Side-chain replacements in a minibinder against a peptidase M16 domain

The starting design was a 65-residue minibinder that lay with two helices against a peptidase M16 N-terminal domain-containing protein from the Parcubacteria group.

Target sequence: MKISKRRRLSECSGRYVASQIIQKVLPSGLTVILAPRQGTSVVSEVFVTRAGGRYETPEMCGVSHFLEHMMSKGTKRRPTALDITREFDATGGEHNAFTSAEMMYFFLSADAIYTELIHDLLSDRLLCSHFSNEAIEQEKGVIIEEIRASKDDVSANLAAQWVKLLYGNQPAGRDFIGTEKTIKAMRRERLLDYMEKLYVTSNSAVCLAGCIPDPDRAFADIEKFFAGLSQAVPGLRMAPVVERQKIPLFC

Starting binder sequence: MSKKEEKKKIRKEMLKSLVLGIQQIARFFRKRGTDKDEVKKLRDELYAAGEKQYDVKIEELEEEE

Predicted starting complex, target first:
């Protein structure tokens, strides 16, 4: 028996759904999606790129999560983490980032009067983070503490061992946070090389959703702020997930 | 309305817009050939990240509409 009601975006018109979805591929190759909502004063922006644990070599295990940390440690225009945090906090909005096996996400939300600032903060972090050696060395300690804390969590440790059993050393079988060995070996050049290979326009998308009174201006602003995003072909191809055929999945 | 209730209302509005953005990104990847189950997993992970950051459950959004 089939449950007959499945909500569709068009069937939800008149709630918080967009009045019209507008998508363009910019001349740079970056896909931009606008999703205007009626009756709201806020806006959310999401940047996504196909990067994450699945794309890491064994020697660079944890680089995606490390890179996420480093994008909050300062840029040329906002030299310290506090400089960045103060501007976010002044909007009263919310922001975070998320690293998965296959995607890295950065999102921000605030009152739409801050839309230009949201574009600027997001793009500045993604394009202009300084990755100073001092910040890198300090962050190694932070991430090693996270690794040690996760080993004390029985549930998380068992799940990580199960993933490793299924996938071995395939990209999907590695810890997303890394190991003490790989994190200690992390260097600025490895972070930048990983970023240059995967943080490219053809591998990424931006969505702005909420209060968007002038969509043409939104497209122009996003193009301007993200103009520095590399147009190179991604340096890594996604490897197929390969499960070991000697271990039954359902026994 | 208290300051706490006003902040929660604003966070709900922000999460509504974030969820819409997540849905459009998920649809974009689905149309480009990403596997249906993979798209669902990525969408659900990002929903969970938003719920945690905004301290609001997606179920609460529909109850307020």
């Amino acid at each position: 028996m089939k449950i007959s009601k499945r909500r569709r975006l068009s069937e939800c018109s008149g709630r918080y759904v967009a009045s019209q979805i507008i998508q363009k591929v910019l001349p740079s190759g970056l896909t931009v999606i606008l999703a205007p909502r009626q009756g709201t004063s806020v806006v959310s922006e999401v940047f996504v790129t196909r990067a994450g644990g699945r794309y890491e070599t064994p020697e660079m295990c944890g680089v995606s999560h490390f890179l996420e940390h480093m994008m909050s440690k300062g840029t040329k225009r906002r030299p310290t983490a506090l400089d960045i945090t103060r501007e976010f906090d002044a909007t009263g909005g919310e922001h975070n980032a998320f690293t998965s096996a296959e995607m890295m996400y950065f999102f921000l939300s605030a009152d739409a009067i801050y839309t230009e600032l949201i574009h600027d903060l997001l793009s500045d972090r993604l394009l202009c983070s300084h990755f100073s050696n001092e910040a890198i060395e300090q962050e190694k300690g932070v991430i090693i503490e996270e690794i040690r804390a996760s080993k004390d969590d029985v549930s998380a440790n068992l799940a990580a061992q199960w993933v490793k059993l299924l996938y071995g050393n395939q990209p999907a079988g590695r810890d997303f946070i890394g190991t003490e060995k790989t994190i200690k070996a992390m260097r600025r050049e490895r972070l930048l090389d990983y970023m240059e290979k995967l943080y490219v326009t053809s591998n990424s998308a931006v969505c702005l959703a909420g209060c968007i009174p002038d969509p043409d201006r939104a497209f122009a602003d996003i193009e301007k702020f993200f103009a520095g995003l590399s147009q190179a072909v991604p340096g890594l191809r996604m490897a197929p997930v390969v499960e070991r055929q000697k271990i039954p999945l359902f026994c | 309305m208290s300051k706490k209730e006003e902040k929660k209302k604003i966070r709900k509005e922000m999460l509504k817009s974030l969820v819409l953005g997540i849905q459009q990104i998920a649809r974009f990847f689905r149309k480009r050939g990403t596997d249906k189950d993979e798209v669902k997993k990525l969408r659900d992970e990002l929903y969970a990240a938003g719920e945690k950051q905004y301290d609001v459950k997606i179920e609460e959004l529909e109850e307020e509409e």

Binder helix 1 ran across the target's strands, with M14, L18, L20, I25, F28 and F29 making nonpolar contacts and R11, E13 and S17 reaching the target's charged E94 and R37. Helix 2 lay over the target's F98, M103, Y105 and F107, with the binder's Q53 and Y54 adding hydrogen bonds nearby. Nothing was measured in the laboratory: all structures and binding effects were computed. A script chose each replacement and applied it to the running best.

Round 1. L46M was predicted to make a better binder. In helix 2, leucine had packed against the target's Y105 and F107, whereas methionine touched Y105 and M103. Its longer, unbranched side chain may have fitted this hydrophobic patch more comfortably. The variant became the running best.

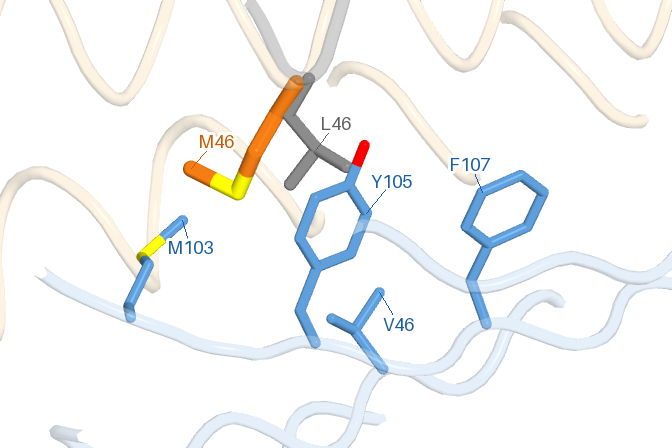
L46M near target M103, Y105 and F107, with the old side chain gray, the new one orange and target residues blue. Each close-up shows one of several predicted models, with close polar atoms joined by dashes; a bond that most other predictions lack is treated as absent in the text.

Round 2. A49Y left the modelled binder much less sticky toward the target. Alanine in helix 2 had rested on the target's F98 and Y105. Tyrosine kept F98 and hydrogen-bonded to target N96, but the pose shifted, and binder L18 and Q53 each lost a packing contact. The ring was probably too large for the space.

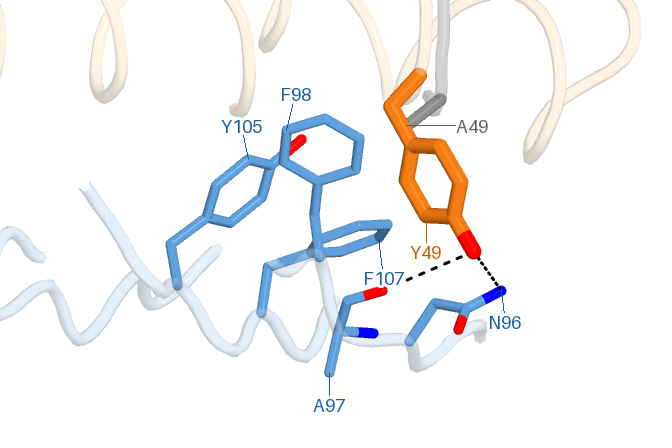
A49Y with target N96, F98 and Y105.

Round 3. S17A was expected to lower affinity sharply. The serine in helix 1 had hydrogen-bonded to target R37; alanine, lacking a hydroxyl, packed against target V43 and S44 instead. Backbone hydrogen bonds from binder M14 and L18 to S44 also disappeared, suggesting that serine helped seat this stretch of helix.

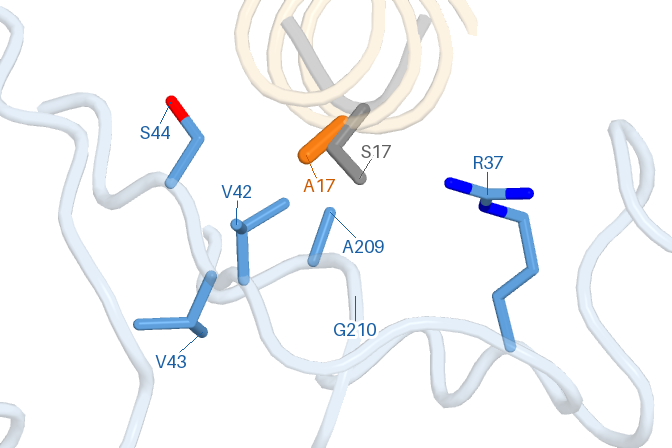
S17A with target R37, V43 and S44.

Round 4. With Y54R, predicted affinity fell far below that of the running best. The helix 2 tyrosine had packed against target E94, F107 and S109 and hydrogen-bonded to S109. Arginine retained only E94, forming a salt bridge, and the pose shifted, drawing binder L42 and M46 off target M103. An ion pair was apparently a poor substitute for the ring and its hydroxyl.

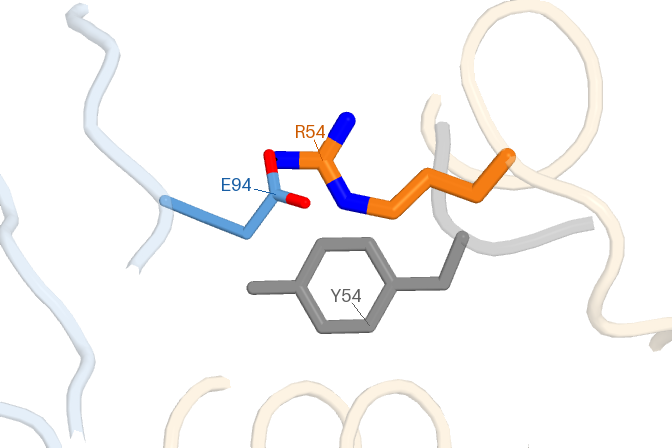
Y54R with target E94, the old binder laid onto the new pose.

Round 5. S17P made for a much worse binder in the prediction. Proline touched target V42 and G210 but, like alanine, gave up the hydrogen bond to target R37. Binder R11 and E13 lost their salt bridges too. Both replacements pointed to a need for the hydroxyl, and proline may also have distorted the helix.

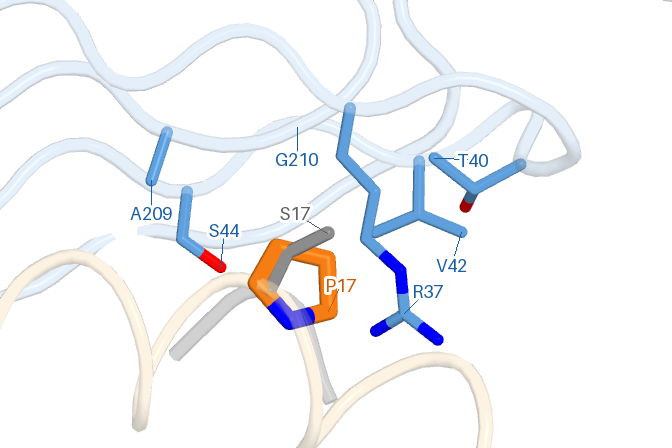
S17P with target R37, V42 and G210.

Round 6. M14R was computed to loosen the binder's hold considerably. Methionine in helix 1 had nestled among target V42, G93, E94, S109 and A110. Arginine kept V42, hydrogen-bonded to the backbone of target G92 and paired with E94, while binder R11 lost its own E94 salt bridge. The two arginines may have competed for one partner, at the cost of methionine's packing.

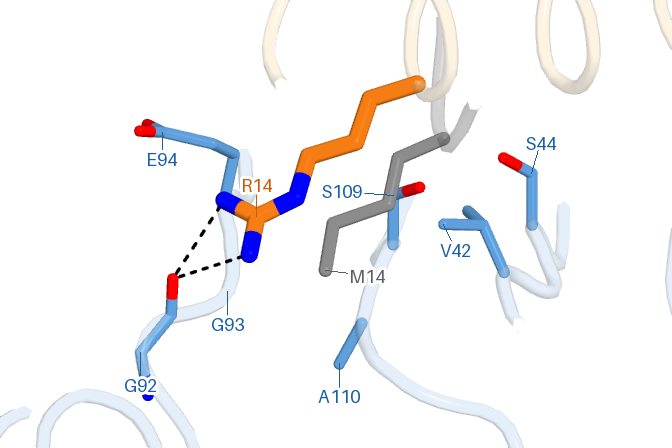
M14R with target V42, G92, E94 and S109.

Round 7. E45K was expected to reduce affinity. Both glutamate and lysine packed against target F98 from helix 2, although binder A49 lost its contact with that ring. The positive charge may have been unwelcome, but the contacts offered no clear explanation.

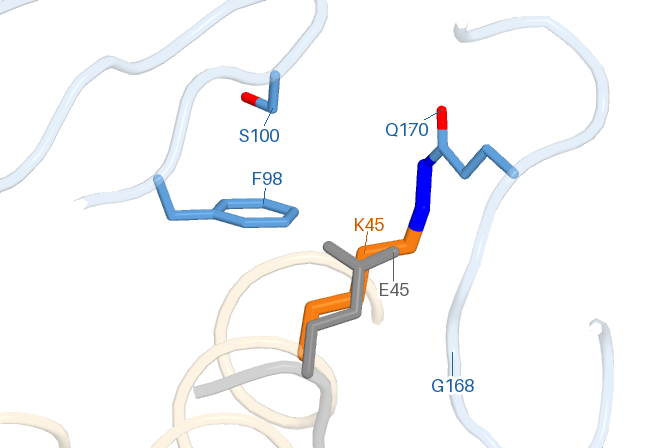
E45K with target F98 and S100.

Round 8. M46F brought a steep predicted decline from the running best. Methionine's contacts with target M103 and Y105 vanished, phenylalanine found no steady partner, and the pose shifted. Taken with round 1, this suggested that the site suited a flexible aliphatic chain and could not accommodate a rigid ring.

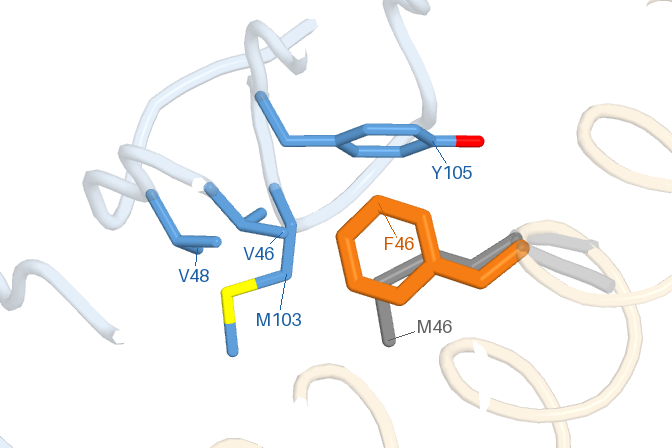
M46F with target M103 and Y105.

Round 9. L20V left the binder about as good as before in the prediction. The smaller helix 1 residue kept leucine's contacts with target R37 and A209 and exchanged target A35 for Y16. Either branched hydrophobic side chain seemed adequate, and leucine was retained.

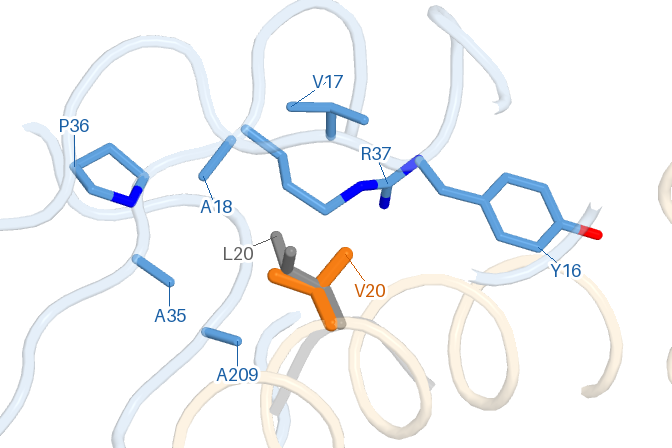
L20V with target Y16, A35, R37 and A209.

Round 10. E45L made the modelled binder neither more nor less sticky. Leucine packed against target F98, as glutamate had. The negative charge therefore appeared dispensable, although lysine had fared worse in the same place. The running best kept glutamate.

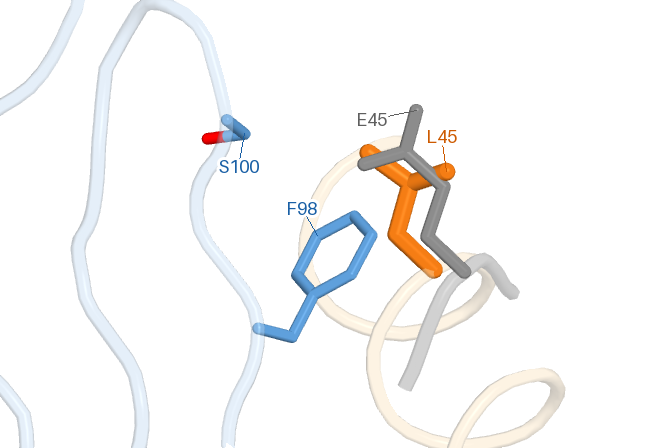
E45L with target F98 and S100.

Round 11. E13Q was expected to leave affinity essentially intact. Glutamate in helix 1 had formed a salt bridge with target R37, hydrogen-bonded to T40 and touched V42. Glutamine kept only a hydrogen bond to R37, so a neutral polar contact apparently sufficed. It was not carried forward.

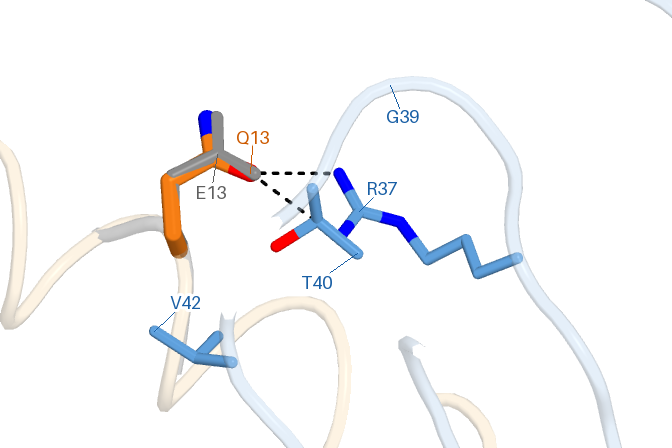
E13Q with target R37, T40 and V42.

Round 12. R11G produced a large drop in predicted affinity. Arginine had packed against target E94 and formed a salt bridge with it, while glycine made no lasting contact. Binder M14 also lost its packing with target G93 and E94. The missing ion pair probably mattered, and glycine may additionally have weakened helix 1.

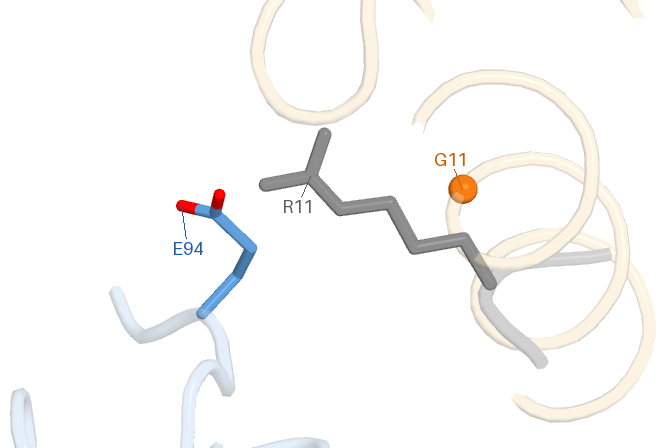
R11G with target E94.

Round 13. F29S was predicted to make a far worse binder. The helix 1 phenylalanine had lain against target V48, R50 and M103. The serine variant could not be placed reliably on the target, so its contacts were unknown. A small polar side chain presumably left this largely hydrophobic patch unfilled.

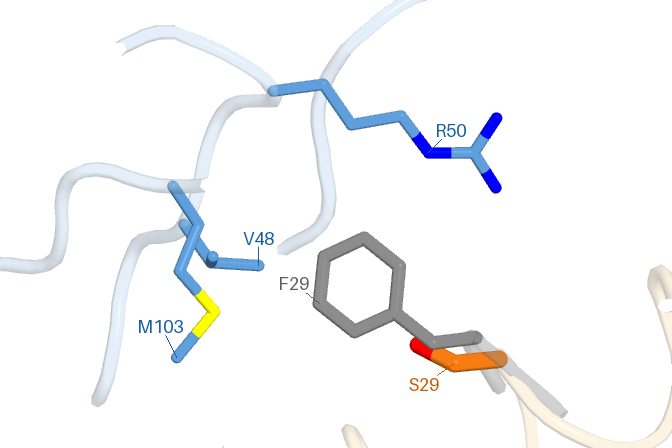
F29S with target V48, R50 and M103, the variant laid onto the earlier design's pose.

Round 14. F28W rendered the binder stickier toward the target, as modelled. Phenylalanine in helix 1 had touched target T31 and A205. Tryptophan kept both, reached target V48, R50, N203 and S204, and hydrogen-bonded to T31; binder I22 also gained contact with target Y105. The broader ring and its NH donor plausibly suited this partly polar surface. The variant, which still carried L46M, became the running best.

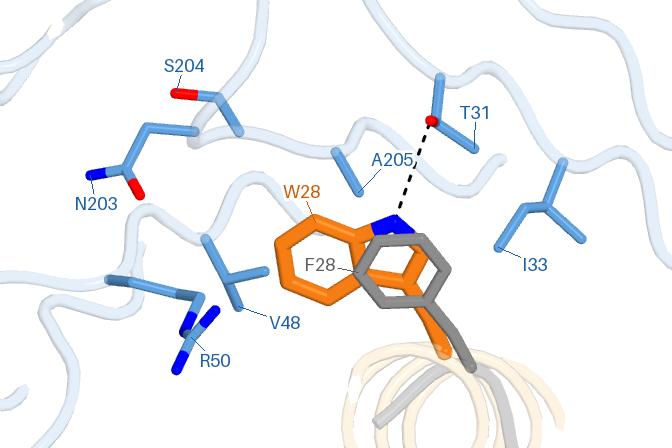
F28W with target T31, V48, R50, N203, S204 and A205.

Round 15. E62Q was expected to have little effect on affinity. Glutamate in helix 3 had only grazed target R8 and L9, and glutamine made no steady contact. The position probably lay too far out to contribute, and the replacement was not kept.

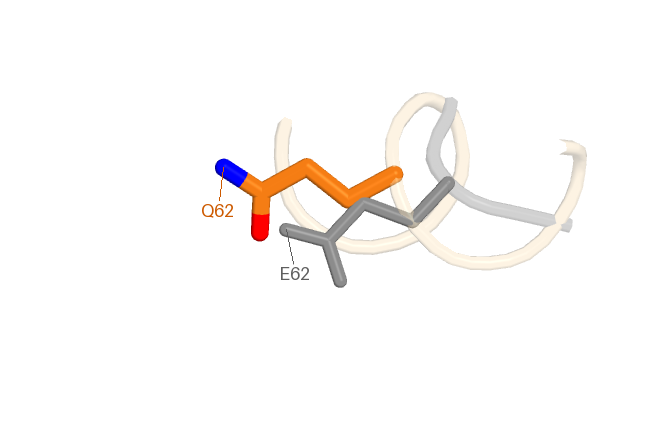
E62Q, the old binder laid onto the new pose, with no target residue close enough to draw.

Round 16. G21A showed no real departure from the running best in predicted affinity. Glycine in helix 1 had brushed target C207 and A209, while alanine packed against target V46 and C207. There seemed to be room for a methyl group but no benefit from it, so glycine stayed.

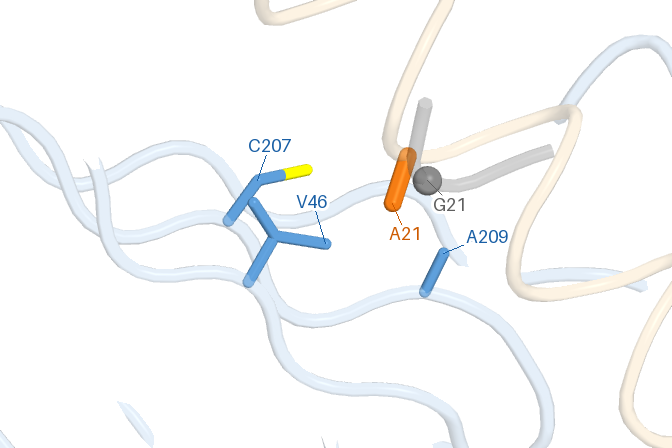
G21A with target V46, C207 and A209.

Round 17. E13D gave an essentially unchanged binder by computation. Aspartate preserved the salt bridge to target R37 and the hydrogen bond to T40, adding a backbone hydrogen bond to R37 and packing against target V42. As with glutamine, a polar link to R37 seemed enough. Glutamate was retained.

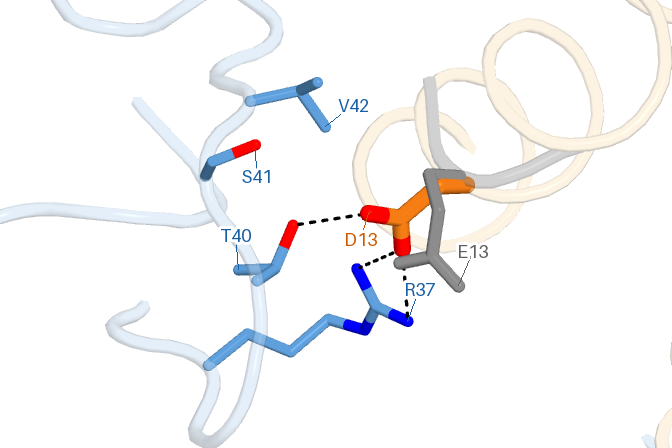
E13D with target R37, T40 and V42.

Round 18. E62D left predicted binding about as tight as before. The shorter acid replaced glutamate's faint touch on target R8 and L9 with no consistent contact, again suggesting a peripheral position. It was not adopted.

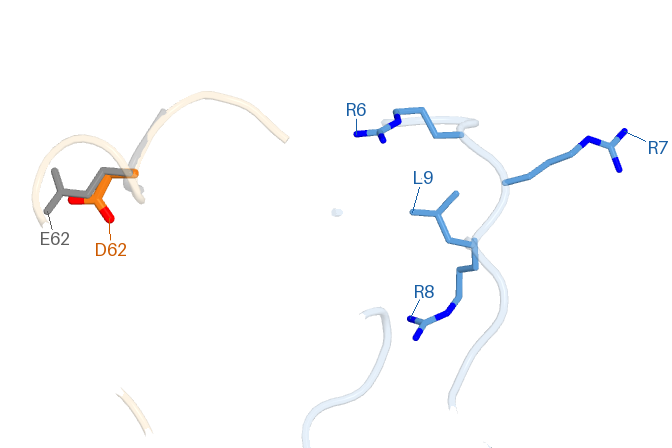
E62D with target R8 and L9.

The best design overall was that of round 14, carrying L46M and F28W. It was predicted to bind far better than the start, with a confidently modelled interface.

Final binder sequence: MSKKEEKKKIRKEMLKSLVLGIQQIARWFRKRGTDKDEVKKLRDEMYAAGEKQYDVKIEELEEEE

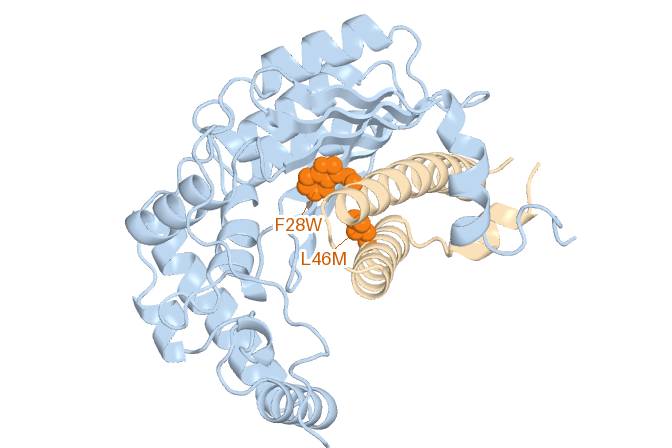
The final complex, with the target pale blue, the binder pale orange and the side chains changed from the start as orange spheres.

For this target, the predictions favored well-fitted hydrophobic side chains flanked by specific polar contacts. On binder helix 1, they favored tryptophan at 28 against target T31 and A205, phenylalanine at 29 against target R50 and M103, and methionine at 14 beside target V42 and S109. The polar anchors were arginine at 11 for target E94 and serine at 17 for target R37. On helix 2, they favored flexible methionine at 46 over target M103 and Y105, small alanine at 49 beside target F98, and tyrosine at 54 against target F107 and S109. Binder L18, Q24, I25 and Q53 also sat in the interface but were never varied.

Binder positions 13, 20, 21 and 62 tolerated the conservative replacements tried, and 45 accepted leucine. The predictions argued against aromatic rings at 46 or 49, positive charge at 14, 45 or 54, and loss of the arginine at 11, the hydroxyl at 17 or the ring at 29.